# A nanobody against the penicillinase repressor

The starting design is a nanobody of 113 residues that lies across a surface of helices, loops and strands on its target, the penicillinase repressor from Bacillota.

Target sequence: MNDHIALADSEWRLMQIVWEKAPCTFRQICDAACPAYGWTKHAVISYLKRMEAKGAIRAEDAKPVRLYVPLLDRGEAVREETEDVLARVYNGNVLLMMQSAARAKELTDAELDALERLLREGRRRDE

Starting binder sequence: QVQLQESGGGLVQPGGSLRLSCAASGTIFSRLFLGWYRQAPGKERELVASINPGGSTAYAESVEGRFTISRDNVKNTLYLQMNSLKPEDTAMYYCRDFLSRSWGQGTQVTVSS

Predicted complex (target, then binder):
């Protein structure tokens, strides 16, 4: 049983569209992806075929068109990718990863309050 | 594993309304990609409406503006509100879980004067 599916950068971009729009047609996917990323229809077809082969999505025949649905749960896929990046890029150093993310994006006051509460809850459980 | 059970079909006059329900069990309902299909006599099943976990919906052109798909994640139930019914809406209506590929047994809707 192997639950891990490794997605290429282009496939991650398409997965976001599929998660948001599924069940969706090739045209709906391409209308979002092609102008956003400068891709041709042939490139999108190729990426979708690779994603199907990996088991990340499935095409279902429905009259009058073919529909794509995701086979990967979004939360699980994001969690697995986050764990991989933490191991490879940050050598398991969670503090370094959080510092890098905080420097890369300004957090709102609401986001900061939420993170502070989460961290406090973790410390209290150690009692 | 996934079990789907439709209800709410019946005989109605043109212009009338019906509400179909589909109860789901055997899975985490809030994660499902769901749809309603219909099959008229002598025709293939066709997609009528769909809804995803994020609440995004889509409709066949022939029913848009008349039918509304919705879900109740507390009751684990998918709905199809059908208004302004026409004779061409006569069909067996099926609930579909796209991930498991499961079908319900169907509920008959007949629109006749």
């Amino acid at each position: 049983m192997n639950d891990h599916i490794a997605l290429a950068d282009s496939e991650w971009r398409l997965m976001q569209i599929v998660w948001e729009k599924a069940p969706c047609t090739f045209r709906q996917i391409c209308d979002a992806a092609c102008p956003a990323y400068g891709w041709t229809k042939h490139a999108v077809i190729s990426y979708l075929k690779r994603m199907e082969a990996k088991g990340a999505i499935r095409a279902e025949d429905a009259k009058p068109v073919r529909l794509y649905v995701p086979l990967l749960d979004r939360g699980e896929a994001v969690r697995e990718e986050t764990e991989d990046v933490l191991a490879r890029v940050y050598n398991g150093n969670v503090l370094l990863m959080m510092q890098s993310a905080a420097r890369a994006k300004e957090l709102t006051d609401a986001e900061l309050d939420a993170l502070e509460r989460l961290l406090r809850e973790g410390r209290r459980r150690d009692e | 594993q996934v079990q789907l059970q439709e209800s709410g079909g019946g005989l109605v006059q043109p212009g009338g309304s019906l509400r179909l329900s589909c109860a789901a069990s055997g899975t985490i309902f809030s994660r499902l990609f769901l749809g309603w299909y219909r099959q008229a006599p002598g025709k293939e099943r066709e997609l009528v409406a769909s809804i995803n976990p994020g609440g995004s919906t889509a409709y066949a052109e022939s029913v848009e503006g008349r039918f509304t798909i919705s879900r109740d994640n507390v009751k684990n139930t998918l709905y199809l509100q059908m208004n302004s019914l026409k004779p061409e809406d006569t069909a067996m209506y099926y609930c579909r879980d796209f991930l498991s590929r499961s079908w319900g047994q169907g509920t008959q809707v007949t629109v006749s004067s």

All structures and binding outcomes here are computed, not measured. Residues are numbered sequentially along each chain, not by an antibody scheme.

The binder's first two recognition loops, CDR1 and CDR2, gather around a short target loop. Binder Phe33 rests against target Ala22 and Pro70, binder Ser50 touches target Pro23, and binder Asn52 hydrogen-bonds to the backbone of target Glu20 and Ala22.

CDR3 covers the target's strands. Its Phe98 lies against target Pro23, Glu60, Leu67 and Val69 and, like its neighbour Leu99, makes a backbone hydrogen bond to target Arg58. Binder Arg96 forms a salt bridge with target Glu60, while binder Arg101 lies against target Arg58. From the framework, Tyr37 reaches target Glu60 and Ala62, and Glu46 touches target Lys63.

Each round is compared with the parent sequence, meaning the best design up to that point.

## The target loop at Ala22 and Pro23

In round 1, the predicted effect of changing binder serine 50 to proline is that binding gets weaker. Either residue touches target Pro23, and binder Leu47 even gains a contact with target Ala62, so the contacts do not explain the loss. Proline lacks a backbone NH and restricts the chain, which may suit the base of CDR2 poorly. Serine stays.

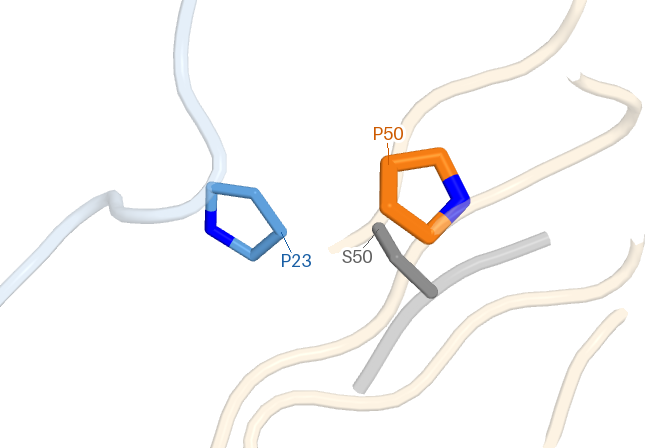
Serine 50 to proline beside target Pro23, with the old side chain in gray, the new one in orange and the target in blue. Dashes in these pictures mark polar contacts in a single prediction; the text follows the consensus of the predictions, so the two can differ.

Following the substitution of binder phenylalanine 33 to tyrosine in round 2, the complex is predicted to be more stable. Both rings rest on target Ala22 and Pro70, small nonpolar residues that suit an aromatic face. No new contact accounts for the gain, though the hydroxyl may make an exposed ring edge more comfortable in water. Tyr33 enters the parent sequence.

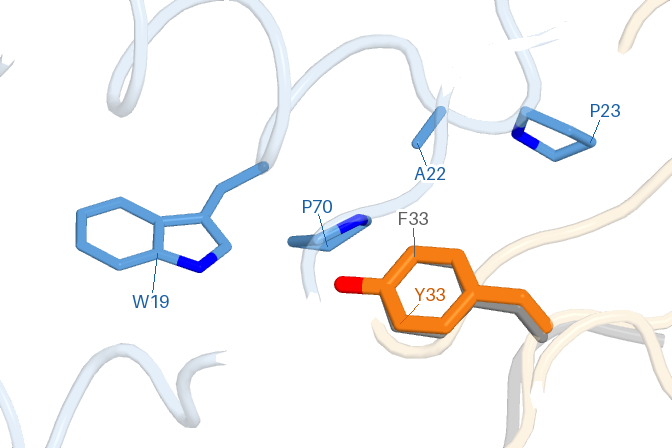
Phenylalanine 33 to tyrosine among target Trp19, Ala22, Pro23 and Pro70.

## The polar rim

Round 3 changes binder arginine 31 to phenylalanine and arginine 101 to threonine, and as a result much of the predicted affinity is lost. Previously, Arg31 grazes target Asp73 and Glu76, and Arg101 leans on target Arg58. The variant cannot be placed reliably, so its contacts are unknown. Losing a positive charge near two acids may matter, as may shortening residue 101, but the effects cannot be separated. Neither substitution is kept.

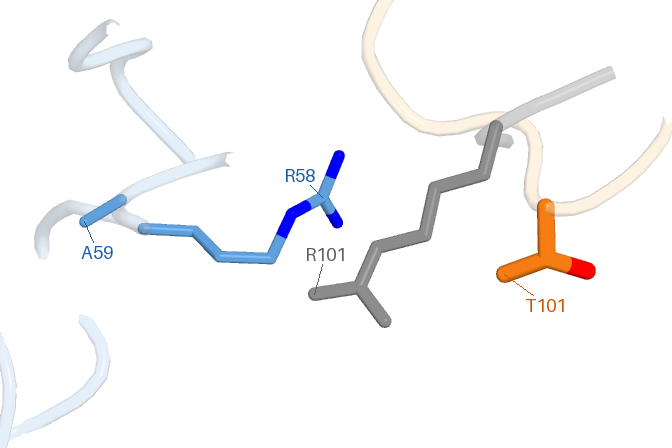
Arginine 101 to threonine, overlaid on the earlier pose near target Arg58 and Ala59.

Once round 4 changes binder arginine 31 to lysine and alanine 58 to asparagine, the modelled interaction strengthens. Lys31 forms a salt bridge with target Asp73, which the arginine only brushes. Binder Asn58 hydrogen-bonds to Gln28 on a target helix, whereas alanine has no lasting contact. Each new side chain finds a complementary partner, charge for charge and amide for amide, so either or both could supply the gain. Both are carried forward.

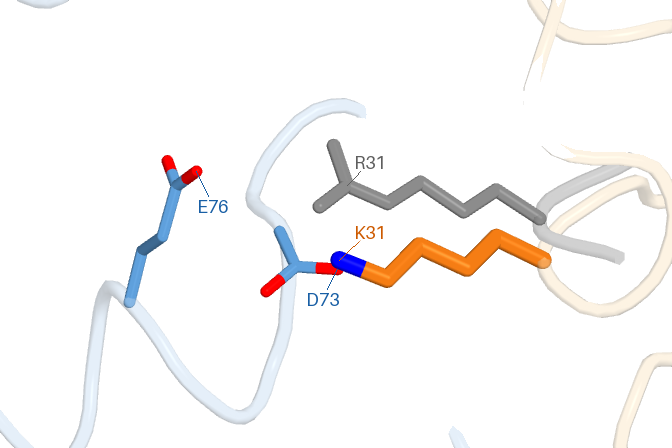
Arginine 31 to lysine beside target Asp73 and Glu76.

## Around target Pro23, Leu67 and Val69

In round 5, the sequence with binder serine 50 changed to phenylalanine is predicted to bind far more loosely. The ring keeps serine's contact with target Pro23 and extends to target Leu67. Binder Tyr33 gains a hydrogen bond to the backbone of target Trp19, and binder Leu47 meets target Ala62. However, binder Leu99 loses its backbone bond to target Arg58, and binder Arg96 comes close to that same positive residue. The bulky ring seems to win contacts at the cost of disturbing CDR3, and it is dropped.

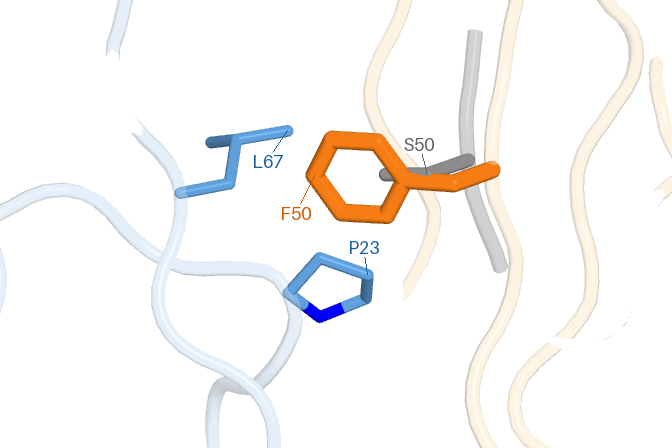
Serine 50 to phenylalanine with target Pro23 and Leu67.

Round 6 alters the binder by changing phenylalanine 98 to leucine and leucine 99 to valine. Its computed grip stays about as it was. Leu98 still touches target Pro23 but gives up the ring's contacts with target Glu60, Leu67 and Val69. Both positions keep their hydrogen bonds to target Arg58, which use the binder's backbone. New bonds from binder Tyr33 to the backbone of target Trp19, and between the backbones of binder Leu47 and target Lys63, may offset the lost packing. The parent sequence is unchanged.

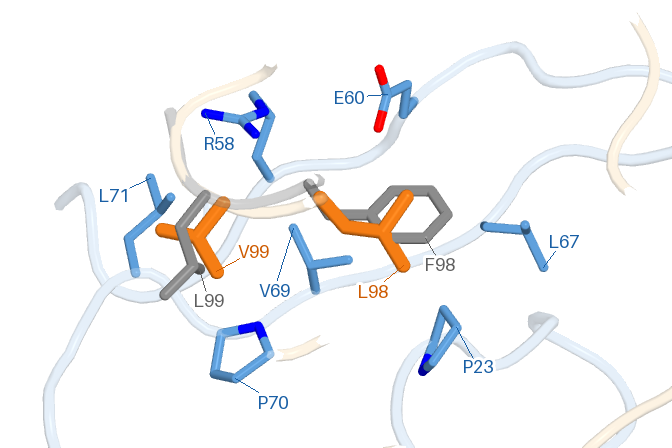
Phenylalanine 98 to leucine and leucine 99 to valine, with target residues including Pro23, Arg58, Glu60, Leu67 and Val69.

Round 7 changes binder asparagine 58 to arginine and phenylalanine 98 to tyrosine, and the predicted effect is that binding gets weaker. The arginine keeps a hydrogen bond to target Gln28, lies against it, and also bonds to the backbone of target Lys21 and Pro23. Binder Tyr98, meanwhile, loses the contact with target Leu67 and the backbone bond to target Arg58. Its hydroxyl may displace the ring enough to outweigh the arginine's new bonds, although neither substitution is tested alone. Both are discarded.

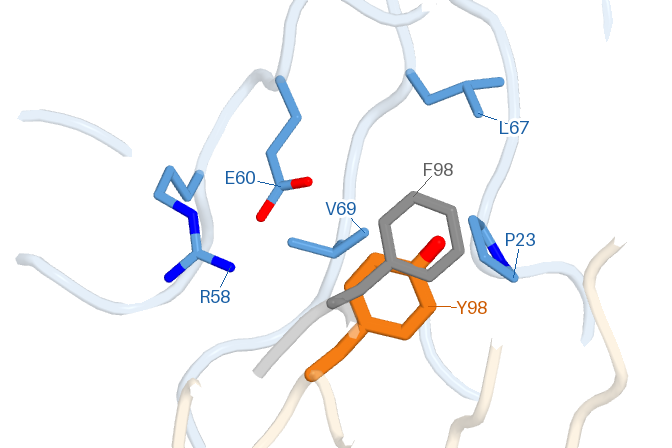
Phenylalanine 98 to tyrosine among target Pro23, Arg58, Glu60, Leu67 and Val69.

Following round 8, which changes binder tyrosine 33 to valine and serine 50 to glycine, the complex is expected to be less stable. Val33 retains the contacts with target Ala22 and Pro70 and adds target Pro23, which Gly50, unlike serine, hardly reaches. Valine offers less surface than a ring and glycine makes the backbone more flexible, so either could loosen the fit. Tyr33 and Ser50 remain.

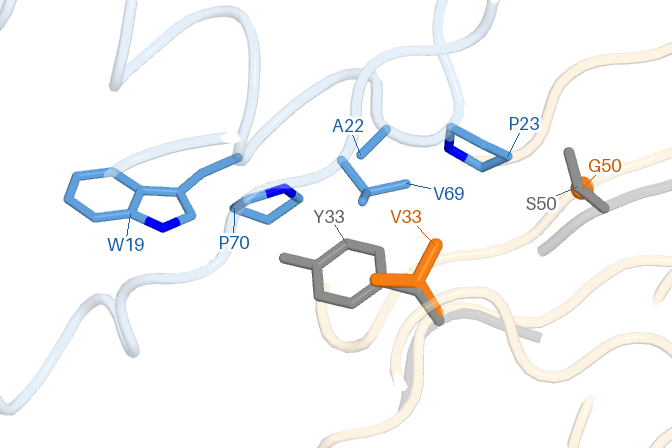
Tyrosine 33 to valine and serine 50 to glycine, with target Trp19, Ala22, Pro23, Val69 and Pro70.

## The strand bearing target Arg58 and Glu60

As a result of changing binder arginine 96 to tyrosine and arginine 101 to glutamine in round 9, predicted affinity is gained. Tyr96 replaces the salt bridge to target Glu60 with a hydrogen bond and packing. Gln101 still rests on target Arg58, now without a like charge, and also hydrogen-bonds to target Glu60.

The target displays opposite charges side by side here, so an arginine drawn to one risks repulsion from the other. Neutral polar side chains plausibly avoid that conflict. The two substitutions join the parent sequence together.

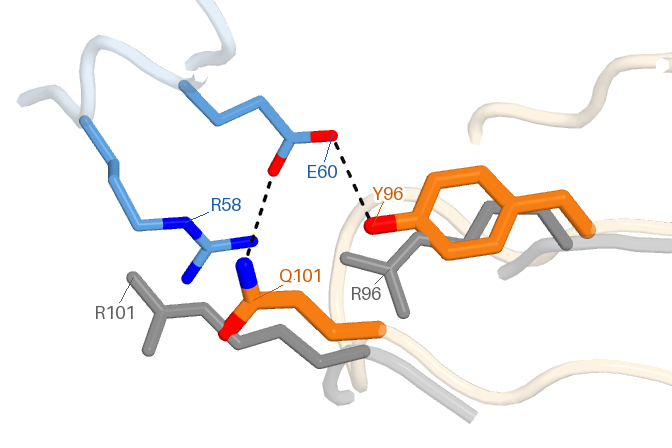
Arginine 96 to tyrosine and arginine 101 to glutamine, facing target Arg58 and Glu60.

Once round 10 changes binder tyrosine 96 to glutamate and glutamine 101 to tyrosine, the modelled interaction weakens sharply. Glu96 puts a negative charge beside target Glu60, and Tyr101 keeps only the packing on target Arg58. Both positions thus lose their hydrogen bonds to target Glu60. That residue gains a bond from binder Tyr37 and a contact from binder Phe98, which leaves target Leu67, but these apparently cannot offset the repulsion and lost bonds. The parent sequence stands.

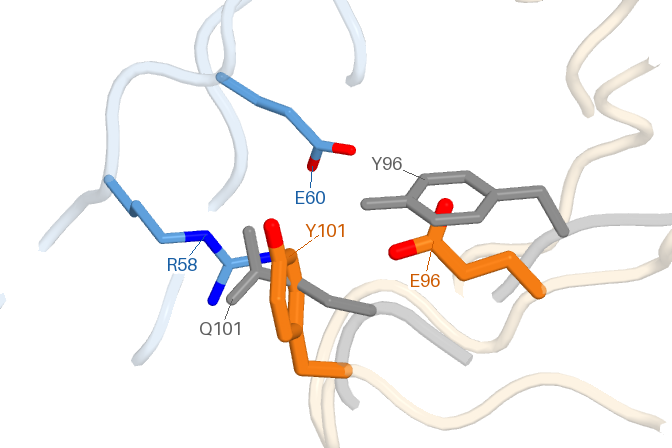
Tyrosine 96 to glutamate and glutamine 101 to tyrosine, facing target Arg58 and Glu60.

## The helix at target Gln28

In round 11, the sequence with binder asparagine 58 changed to tryptophan is expected to bind more loosely. The hydrogen bond to target Gln28 disappears, and the large indole finds no consistent contact in its place. This position seems to benefit from a well-placed polar group more than from bulk. Asparagine is retained.

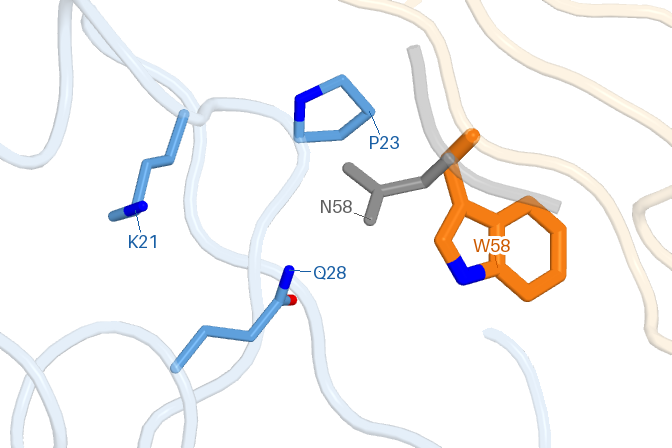
Asparagine 58 to tryptophan near target Lys21, Pro23 and Gln28.

## The surface beneath binder residue 98

Round 12 alters the binder by changing lysine 31 to tyrosine and phenylalanine 98 to glutamate. Its predicted grip is greatly loosened, and no dependable arrangement of the complex emerges. Tyrosine cannot reproduce lysine's salt bridge to target Asp73, and glutamate would bring a charge to the nonpolar target residues Pro23, Leu67 and Val69. Either could be costly, and neither is kept.

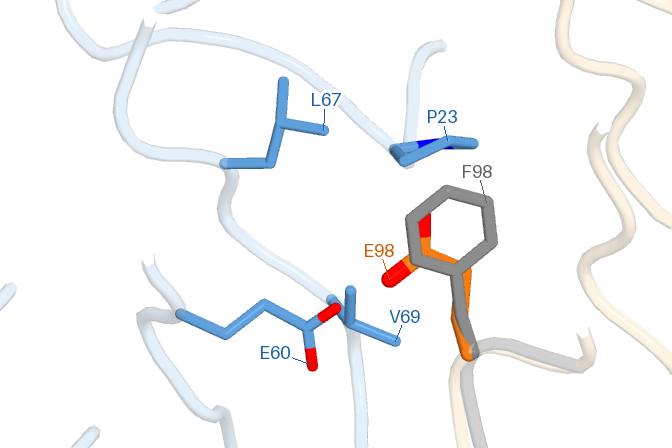
Phenylalanine 98 to glutamate, overlaid on the earlier pose with target Pro23, Glu60, Leu67 and Val69.

In round 13, the effect of changing binder serine 50 to leucine and phenylalanine 98 to threonine is that predicted binding gets much weaker. Leu50 still touches target Pro23, but Thr98 keeps only target Val69 of the ring's partners, and the binder shifts. Hydrogen bonds from binder Asn52, Asn58 and Tyr96 to target Glu20, Gln28 and Glu60, respectively, are lost. Binder Tyr33, Tyr37 and Asn52 make new contacts, which seemingly do not compensate. More bulk at one position and less at the other may tilt the interface, and the pair is set aside.

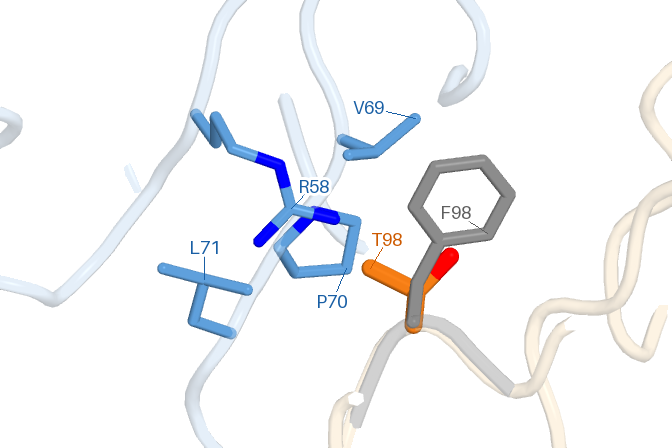
Phenylalanine 98 to threonine, with the old binder overlaid on the new pose near target Arg58, Val69, Pro70 and Leu71.

Following round 14, which changes binder asparagine 52 to glutamine and phenylalanine 98 to leucine, the computed complex is far less stable. Its geometry is too uncertain to assign contacts. Leu98 is tolerated in round 6, which casts suspicion on glutamine, whose extra methylene could spoil the bonds to the backbone of target Glu20 and Ala22. That remains an inference, since the leucine now sits in a different sequence. Neither substitution goes forward.

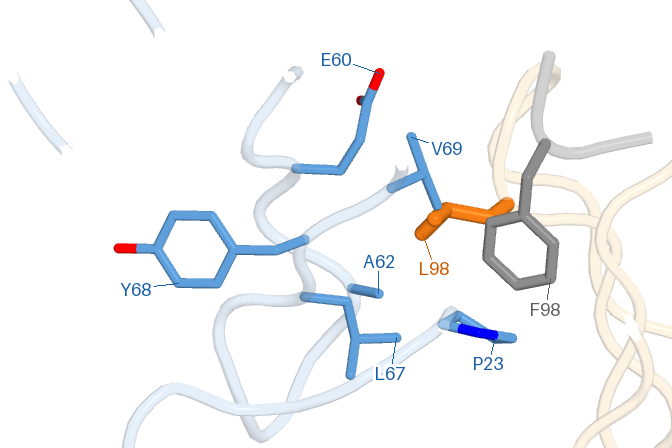
Phenylalanine 98 to leucine with target Pro23, Glu60, Ala62, Leu67, Tyr68 and Val69.

## Around target Ala22 and Pro70

As a result of changing binder tyrosine 33 to lysine and serine 50 to tyrosine in round 15, predicted affinity falls steeply. The variant has no trustworthy placement. Lysine would replace the ring on target Ala22 and Pro70 with a flexible, charged chain, while tyrosine brings bulk beside target Pro23, as phenylalanine does in round 5. Both may contribute, and the parent sequence holds.

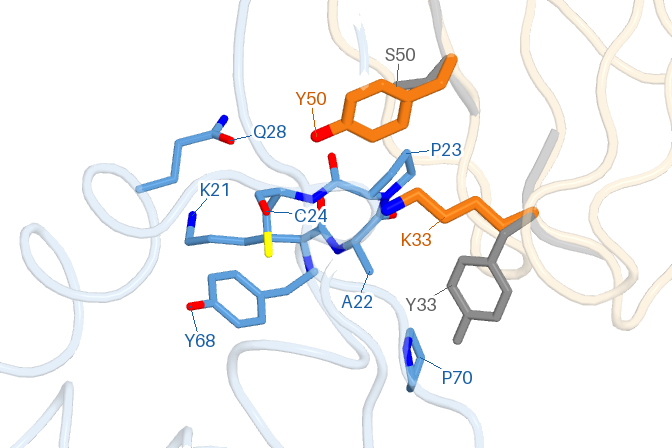
Tyrosine 33 to lysine and serine 50 to tyrosine, overlaid on the earlier pose near target residues including Ala22, Pro23 and Pro70.

Once round 16 changes binder tyrosine 33 and asparagine 58 both to glutamate, the modelled interaction weakens greatly. The new contacts are again uncertain. Glutamate is probably a poor replacement for a ring against target Ala22 and Pro70, and unlike asparagine it can only accept hydrogen bonds from target Gln28. The added charges may also be repelled by the target's acidic residues. Neither is adopted.

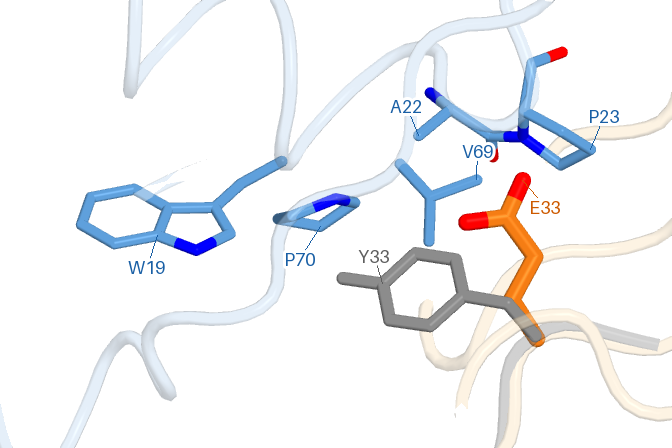
Tyrosine 33 to glutamate, overlaid on the earlier pose with target Trp19, Ala22, Pro23, Val69 and Pro70.

## The whole interface

The best design is the one from round 9, which is predicted to bind far better than the start and has a confidently modelled interface. It carries Lys31, Tyr33, Asn58, Tyr96 and Gln101. In its framework, Tyr37 touches target Ala62 and Glu44 forms a salt bridge with target Lys63.

Final binder sequence: QVQLQESGGGLVQPGGSLRLSCAASGTIFSKLYLGWYRQAPGKERELVASINPGGSTNYAESVEGRFTISRDNVKNTLYLQMNSLKPEDTAMYYCYDFLSQSWGQGTQVTVSS

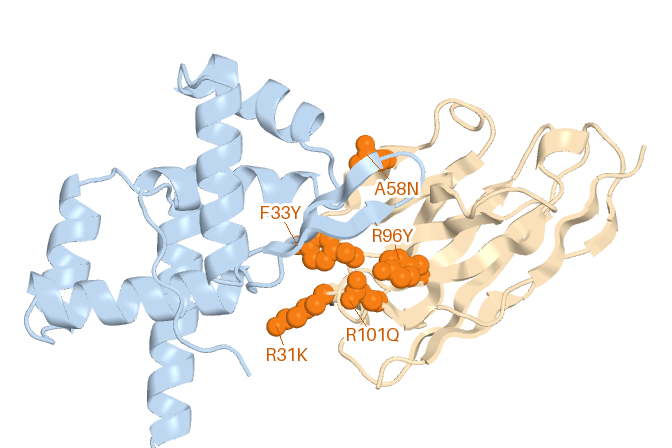
The final complex, with the target pale blue, the binder pale orange and side chains that differ from the start as orange spheres.

The predictions favor aromatic rings on the target's nonpolar patches: binder Tyr33 on target Ala22 and Pro70, and binder Phe98 on target Pro23, Leu67 and Val69, although Leu98 is tolerated alongside Val99. They also favor keeping the binder's small Ser50, its Asn52 against the target backbone, and the CDR3 backbone bonds to target Arg58.

Around this centre, they favor matched polar partners, though these are supported mainly in pairs: binder Lys31 for target Asp73, binder Asn58 for target Gln28, and neutral hydrogen-bonding side chains at binder 96 and 101 for target Glu60. They argue against proline or bulk at binder position 50 and tryptophan at 58. With less certainty, since the evidence comes from paired substitutions, they also disfavor a charge at binder position 33, a polar or charged side chain at 98, a longer amide at 52 and an acid facing target Glu60.